Engineer: The target is a cyclophilin-like domain-containing protein from Alphaproteobacteria, with this sequence: MIEIVAGDRRWKARIDSTPAGRDFLAQLPLELTLKDFGGNEKIADLPRPLTRKDEPVAATPRAGDVAFYAPWGNLAIFYRDGHHSPGLIPLGRIEGSAAPFEERGPVKVSIQPVATAPSK

The starting design is a 67-residue minibinder: GKPIDYDKIFALMRAAAEKVKAKGKLSDEEKKALIEDFPKEVDKNVSDEEKKVAKAMEPRLIILVNQ

The two are predicted to dock like this:
Amino acid sequence: MIEIVAGDRRWKARIDSTPAGRDFLAQLPLELTLKDFGGNEKIADLPRPLTRKDEPVAATPRAGDVAFYAPWGNLAIFYRDGHHSPGLIPLGRIEGSAAPFEERGPVKVSIQPVATAPSK
Amino acid sequence: GKPIDYDKIFALMRAAAEKVKAKGKLSDEEKKALIEDFPKEVDKNVSDEEKKVAKAMEPRLIILVNQ
């Protein structure tokens, strides 16, 4: 689990137990400025690329998906469905509604892990 | 079939993004050239499977060059 914080707004997301998911969690905490891309996602470059080892080579994103776009090295948070995208690696999903990410313009976020269980 | 060289195709997509970043602003002609160059570079390593991958990646490149 992670928490994404923008001012007074907070979202939780589940991060998959995959090689890329673990790589992403290992980079937290992060502060990022998310920017609109394509009218269906917010993006920000990650400081380090995530592994593609044993990951799918493509994904078809849906609203609420959290993903990594390997060709450009960016985190992506989808607030609307997107097209089939080679290079898109699934990371997880926003819990609840991703609709607040539809608000246009850059948004500064803090992303940190959420302690949910002692051994996980 | 022949394995798809995803590393090569993704590197070409990254190079396209670096060109957009380096120019800052693109003319309509520059946008067209970048969109046209990507499938041409992939076609040099001609397999039908690789062409399908390149086609599936074009929408994100079109979005990038038009932002």

How does it sit on the target?

Analyst: All structures and binding effects here are computed by a model, not measured. The binder uses its first and third helices. Helix 1 lies against the target's loop residues R52, V57, P71, W72, P86 and G87. Helix 3 shares some of these and reaches the target's strand residues F37, E41 and Y69.

Engineer: What happens with F10E and A56S together?

Analyst: The binder's F10, in helix 1, rests against target R52, P71, P86 and G87, while A56, in helix 3, touches P86. Predicted binding is weaker, so the starting design remains the current lead. E10 forms a salt bridge with R52 and keeps P71, but loses P86 and G87, and the binder's D7 loses its own bridge to R52. A charged group probably replaces the ring poorly, though this variant cannot separate the substitutions.

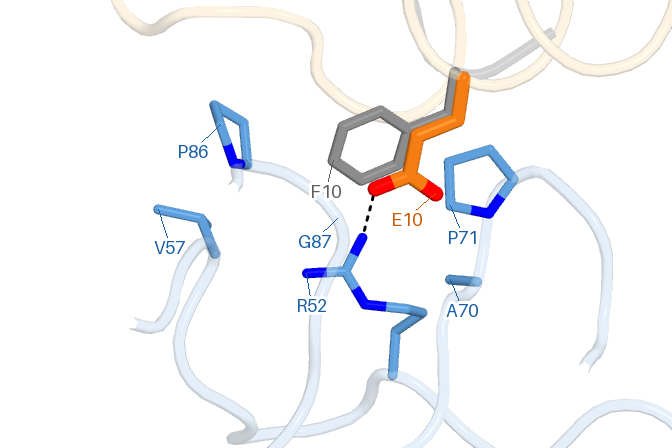
F10E is shown near target R52, P71, P86 and G87, with the old side chain gray, the new one orange and target residues blue. Only one of the repeated predictions is pictured each time, with dashes for its possible hydrogen bonds; a bond that most other predictions lack is treated as absent in the text.

Engineer: What about I63A?

Analyst: I63, in helix 3, contacts target F37 and G38. Predicted binding is about the same, and the substitution is not kept. Alanine still reaches F37, so the extra bulk seems dispensable.

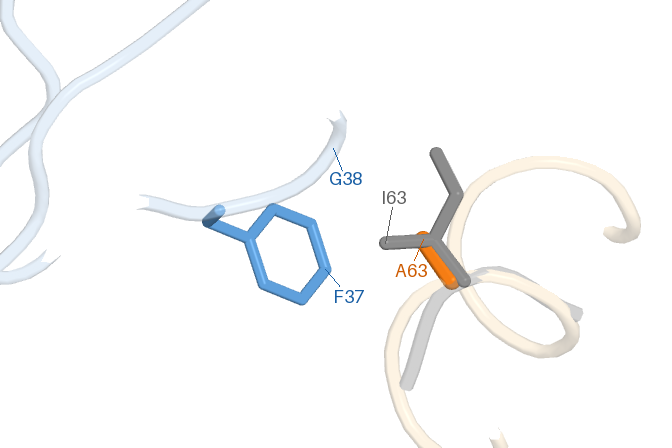
I63A is shown beside target F37 and G38.

Engineer: And M57W?

Analyst: M57, also in helix 3, lies against target P71 and P86. The variant is predicted to bind more weakly, so methionine stays. The tryptophan cannot be placed reliably, and may be too large for the space.

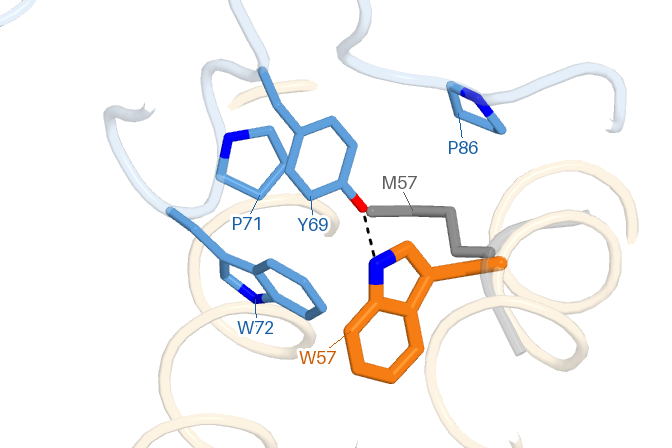
M57W is shown with target Y69, P71, W72 and P86.

Engineer: How does M13W fare?

Analyst: M13, in helix 1, touches target P71 and W72 and makes a backbone hydrogen bond to W72. Predicted binding hardly changes, and the current lead stands. W13 loses P71 but preserves both interactions with W72, which may be enough.

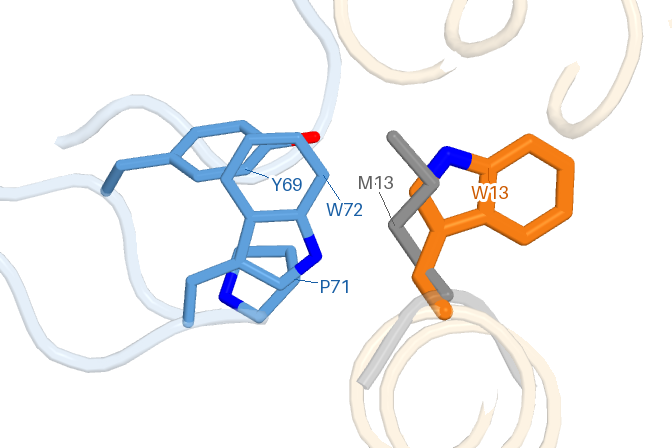
M13W is shown near target P71 and W72.

Engineer: What does L64H do?

Analyst: L64, in helix 3, meets the aromatic target residues F37 and W72. Predicted binding stays about level, so leucine is retained. Histidine touches both rings. The binder's M13 loses its target contacts, while its R14 and L61 pick up W72, so losses and gains may cancel.

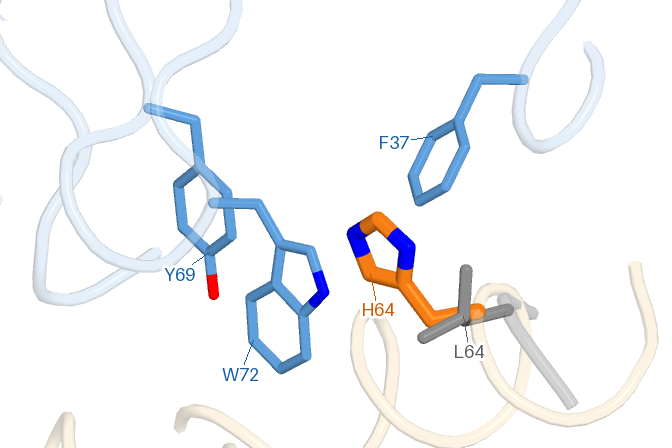
L64H is shown with target F37, Y69 and W72.

Engineer: And Q67R, at the binder's C-terminus?

Analyst: Q67 hydrogen-bonds to the backbone of target D36 and G38 and leans on F37. Predicted binding is essentially unchanged, and Q67 stays. Arginine makes no lasting contact, suggesting that those terminal interactions contribute little.

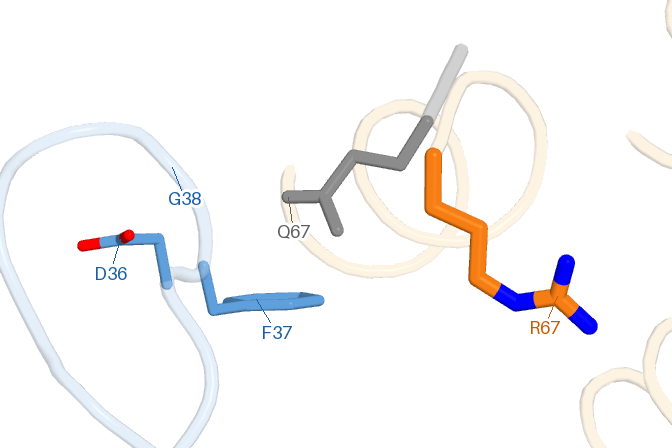
Q67R is shown beside target D36, F37 and G38.

Engineer: What about K2P, at the other end?

Analyst: K2 is in a loop and has no stable contact with the target. Predicted binding is stronger, making this variant the current lead. Proline has no target partner either, so contacts do not explain the gain. It might restrict a floppy end.

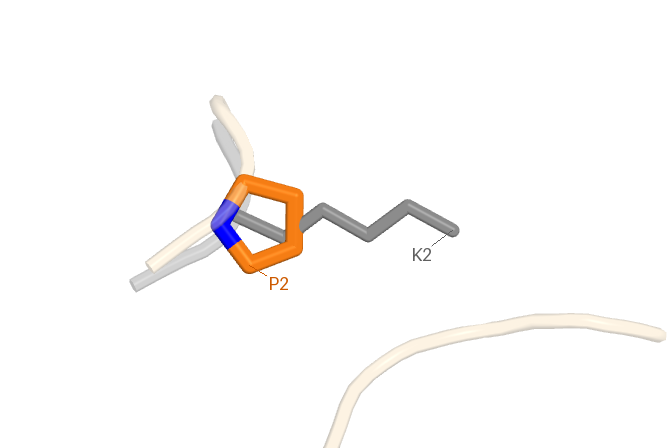
K2P is shown with no target residue close enough to draw.

Engineer: What if A56S alone is added to that?

Analyst: A56 sits against target P86. There is no real change in predicted binding, so alanine remains. Serine only grazes P86 yet is tolerated, which points to F10E as the likely cause of the earlier pair's loss.

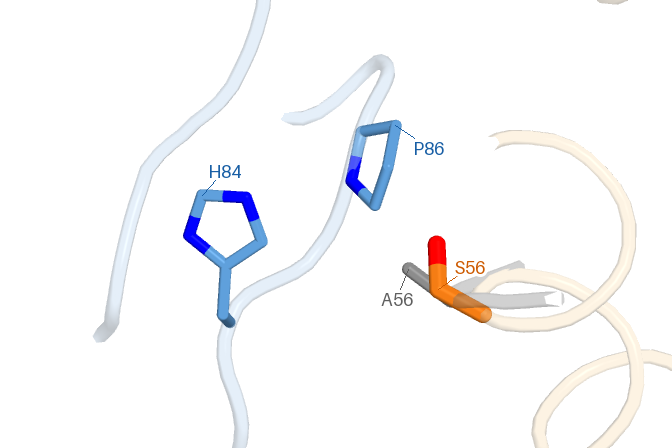
A56S is shown near target H84 and P86.

Engineer: How about A17G with L34I?

Analyst: A17, in helix 1, touches target W72, while L34, in helix 2, has no regular target partner. The pair gives stronger predicted binding, and both join K2P in the current lead. G17 only brushes W72, I34 stays off the interface, and the binder's K21 gains a salt bridge with target D45. Removing a methyl group may let the helix settle differently, but this variant cannot assign credit to either substitution.

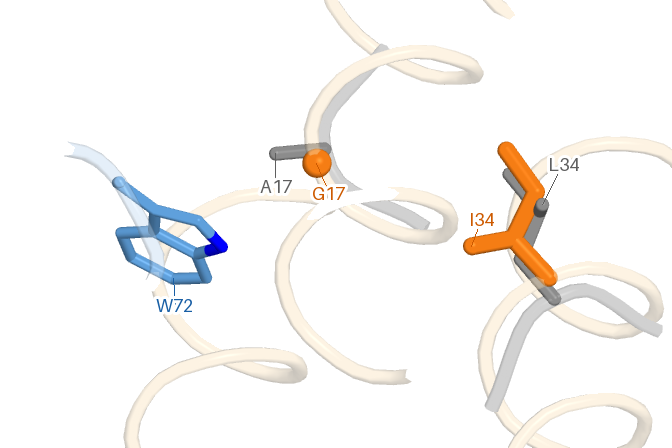
A17G and L34I are shown with target W72.

Engineer: What does Y6M do?

Analyst: Y6, in helix 1, rests on target V57. Predicted binding weakens, so tyrosine stays. Methionine still touches V57, and the binder's F10 adds target A70, so the contacts give no clear reason. A broad, rigid ring may cover the valine better.

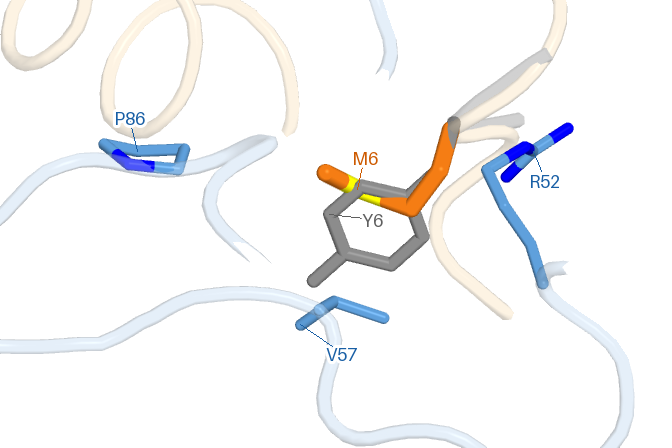
Y6M is shown with target R52, V57 and P86.

Engineer: And D7F, next door?

Analyst: D7 forms a salt bridge with target R52. The prediction is weaker binding, and the substitution is dropped. Phenylalanine hardly reaches R52 and has no charge to pair with it, which probably accounts for the loss.

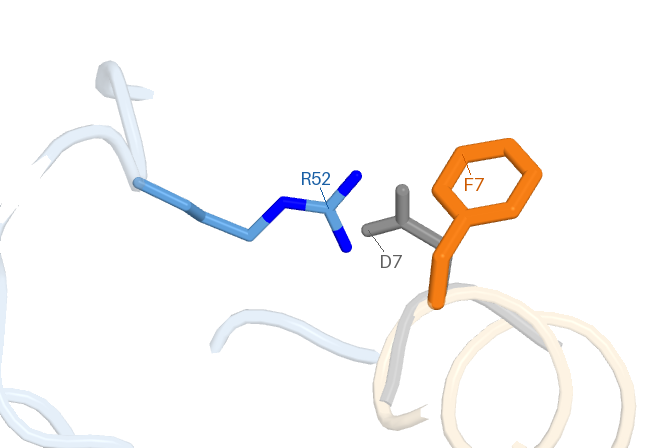
D7F is shown beside target R52.

Engineer: What happens with F10Y and Q67S together?

Analyst: F10 sits among target R52, P71, P86 and G87, and Q67 now touches F37 and hydrogen-bonds to the G38 backbone. Binding is predicted to be weaker, so neither is kept. Y10 gains A70 and a hydrogen bond to the G87 backbone but loses P86, while S67 has no persistent contact. Since Q67R shed its contacts harmlessly, the added hydroxyl at position 10 is the likelier cause, though no variant isolates it.

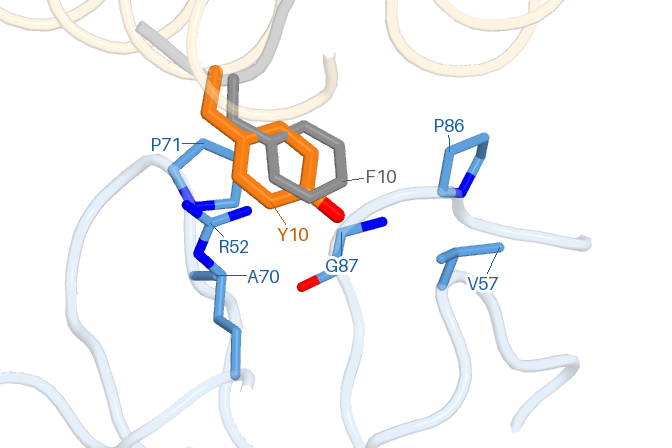
F10Y is shown among target R52, A70, P71, P86 and G87.

Engineer: How does R14S compare?

Analyst: In the current lead, R14 of helix 1 touches target P71 and hydrogen-bonds to the backbone of A70 and P71. Predicted binding is much the same, and arginine stays. Serine retains both P71 interactions, so the long, charged side chain appears unnecessary.

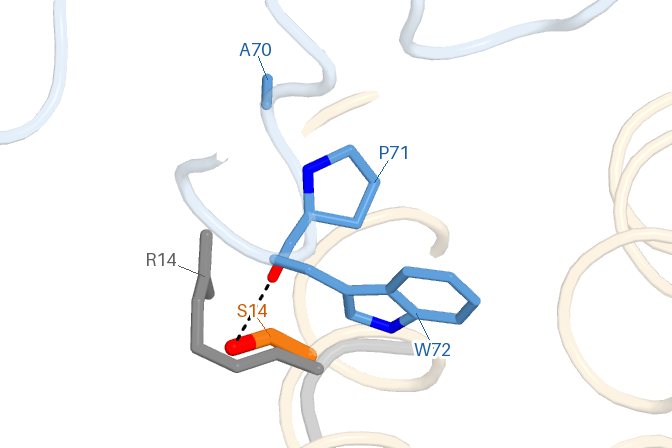
R14S is shown near target A70, P71 and W72.

Engineer: What about V46L?

Analyst: V46 lies in a binder loop without sustained target contact. Predicted binding strengthens, and V46L enters the current lead. Leucine does not engage the target either, so the interface offers no explanation. Better packing within the binder is one possibility.

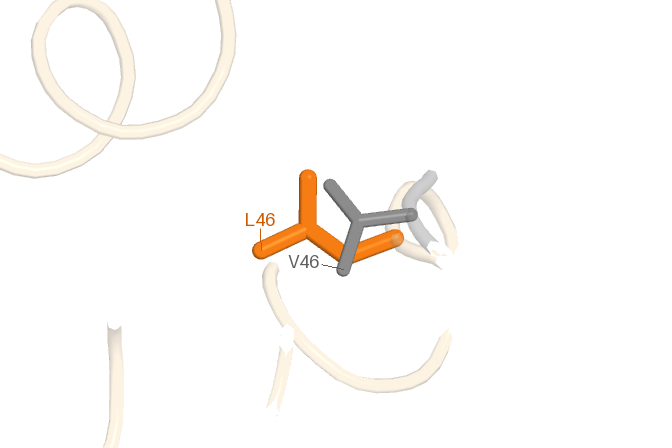
V46L is shown with no target residue near enough to draw.

Engineer: And G17A, restoring the original residue?

Analyst: G17 makes only glancing contact with target W72. With alanine, predicted binding is weaker, so glycine stays. A17 presses against W72 again, and the binder's R60 loses that ring, although F10 gains target A70 and M57 gains P71. The methyl group may disturb how W72 meets R60. This suggests that glycine contributed to the earlier paired gain.

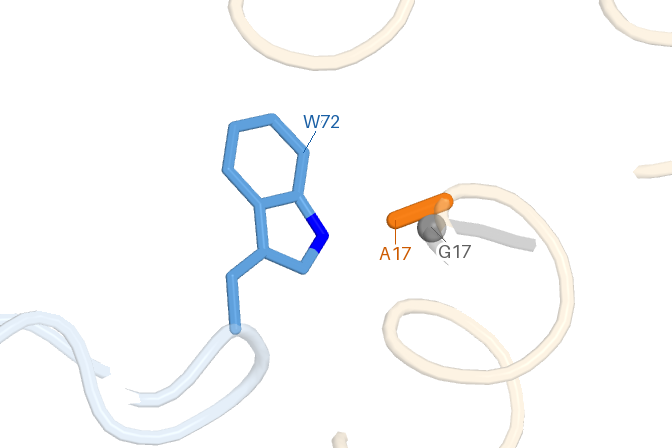
G17A is shown beside target W72.

Engineer: What does M57F do?

Analyst: In the current lead, M57 touches target P86. Predicted binding is far weaker, and methionine is kept. F57 still meets P86, but the binder's F10 and V53 both lose it, with F10 gaining target A70. A rigid ring probably crowds its neighbors off the proline, which would also fit M57W.

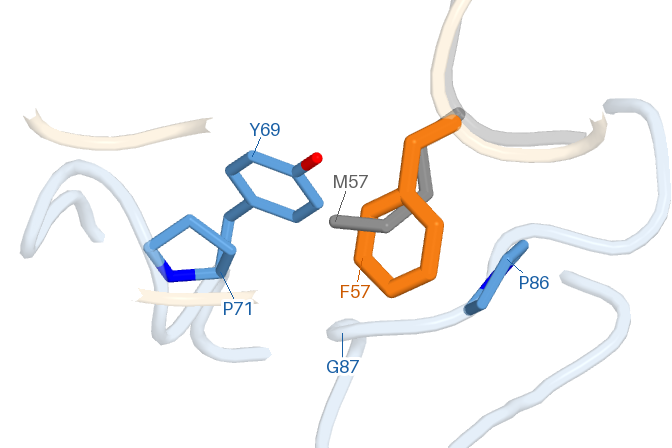
M57F is shown with target Y69, P71, P86 and G87.

Engineer: Which design is best overall?

Analyst: The one carrying K2P, A17G, L34I and V46L. Its predicted binding is far stronger than the starting design's, and its interface is modelled with confidence. Its sequence is: GPPIDYDKIFALMRAAGEKVKAKGKLSDEEKKAIIEDFPKEVDKNLSDEEKKVAKAMEPRLIILVNQ

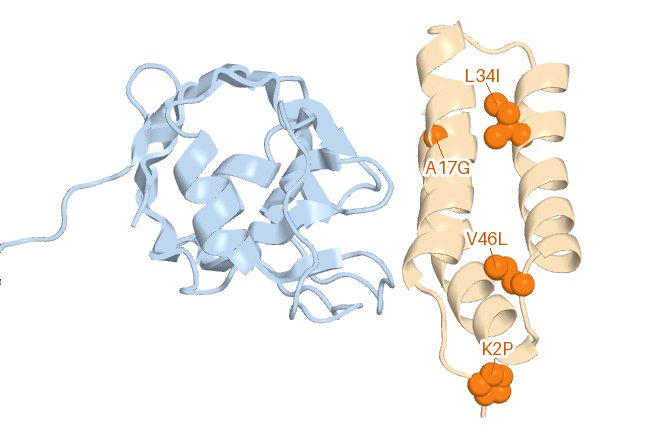
The final complex is shown with the target pale blue, the binder pale orange and the side chains that differ from the start as orange spheres.

Engineer: So what does this target want from a binder?

Analyst: On helix 1, the predictions favor tyrosine at 6 against target V57, an acidic residue at 7 for R52, phenylalanine at 10 between P71 and P86, and glycine at 17 beside W72. On helix 3, they favor flexible methionine at 57, which joins V53 and A56 around target P86. The binder's R60 contacts target F37, Y69 and W72 and pairs with E41, and its K21 pairs with target D45, though no substitution tests either.

Binder positions 13, 14, 56, 63, 64 and 67 each tolerate a replacement, and proline at 2 and leucine at 46 are favored without steadily touching the target. The predictions argue against aromatic bulk at 57, alanine at 17, losing the ring at 6 or the charge at 7, and probably a charged or hydroxyl-bearing side chain at 10.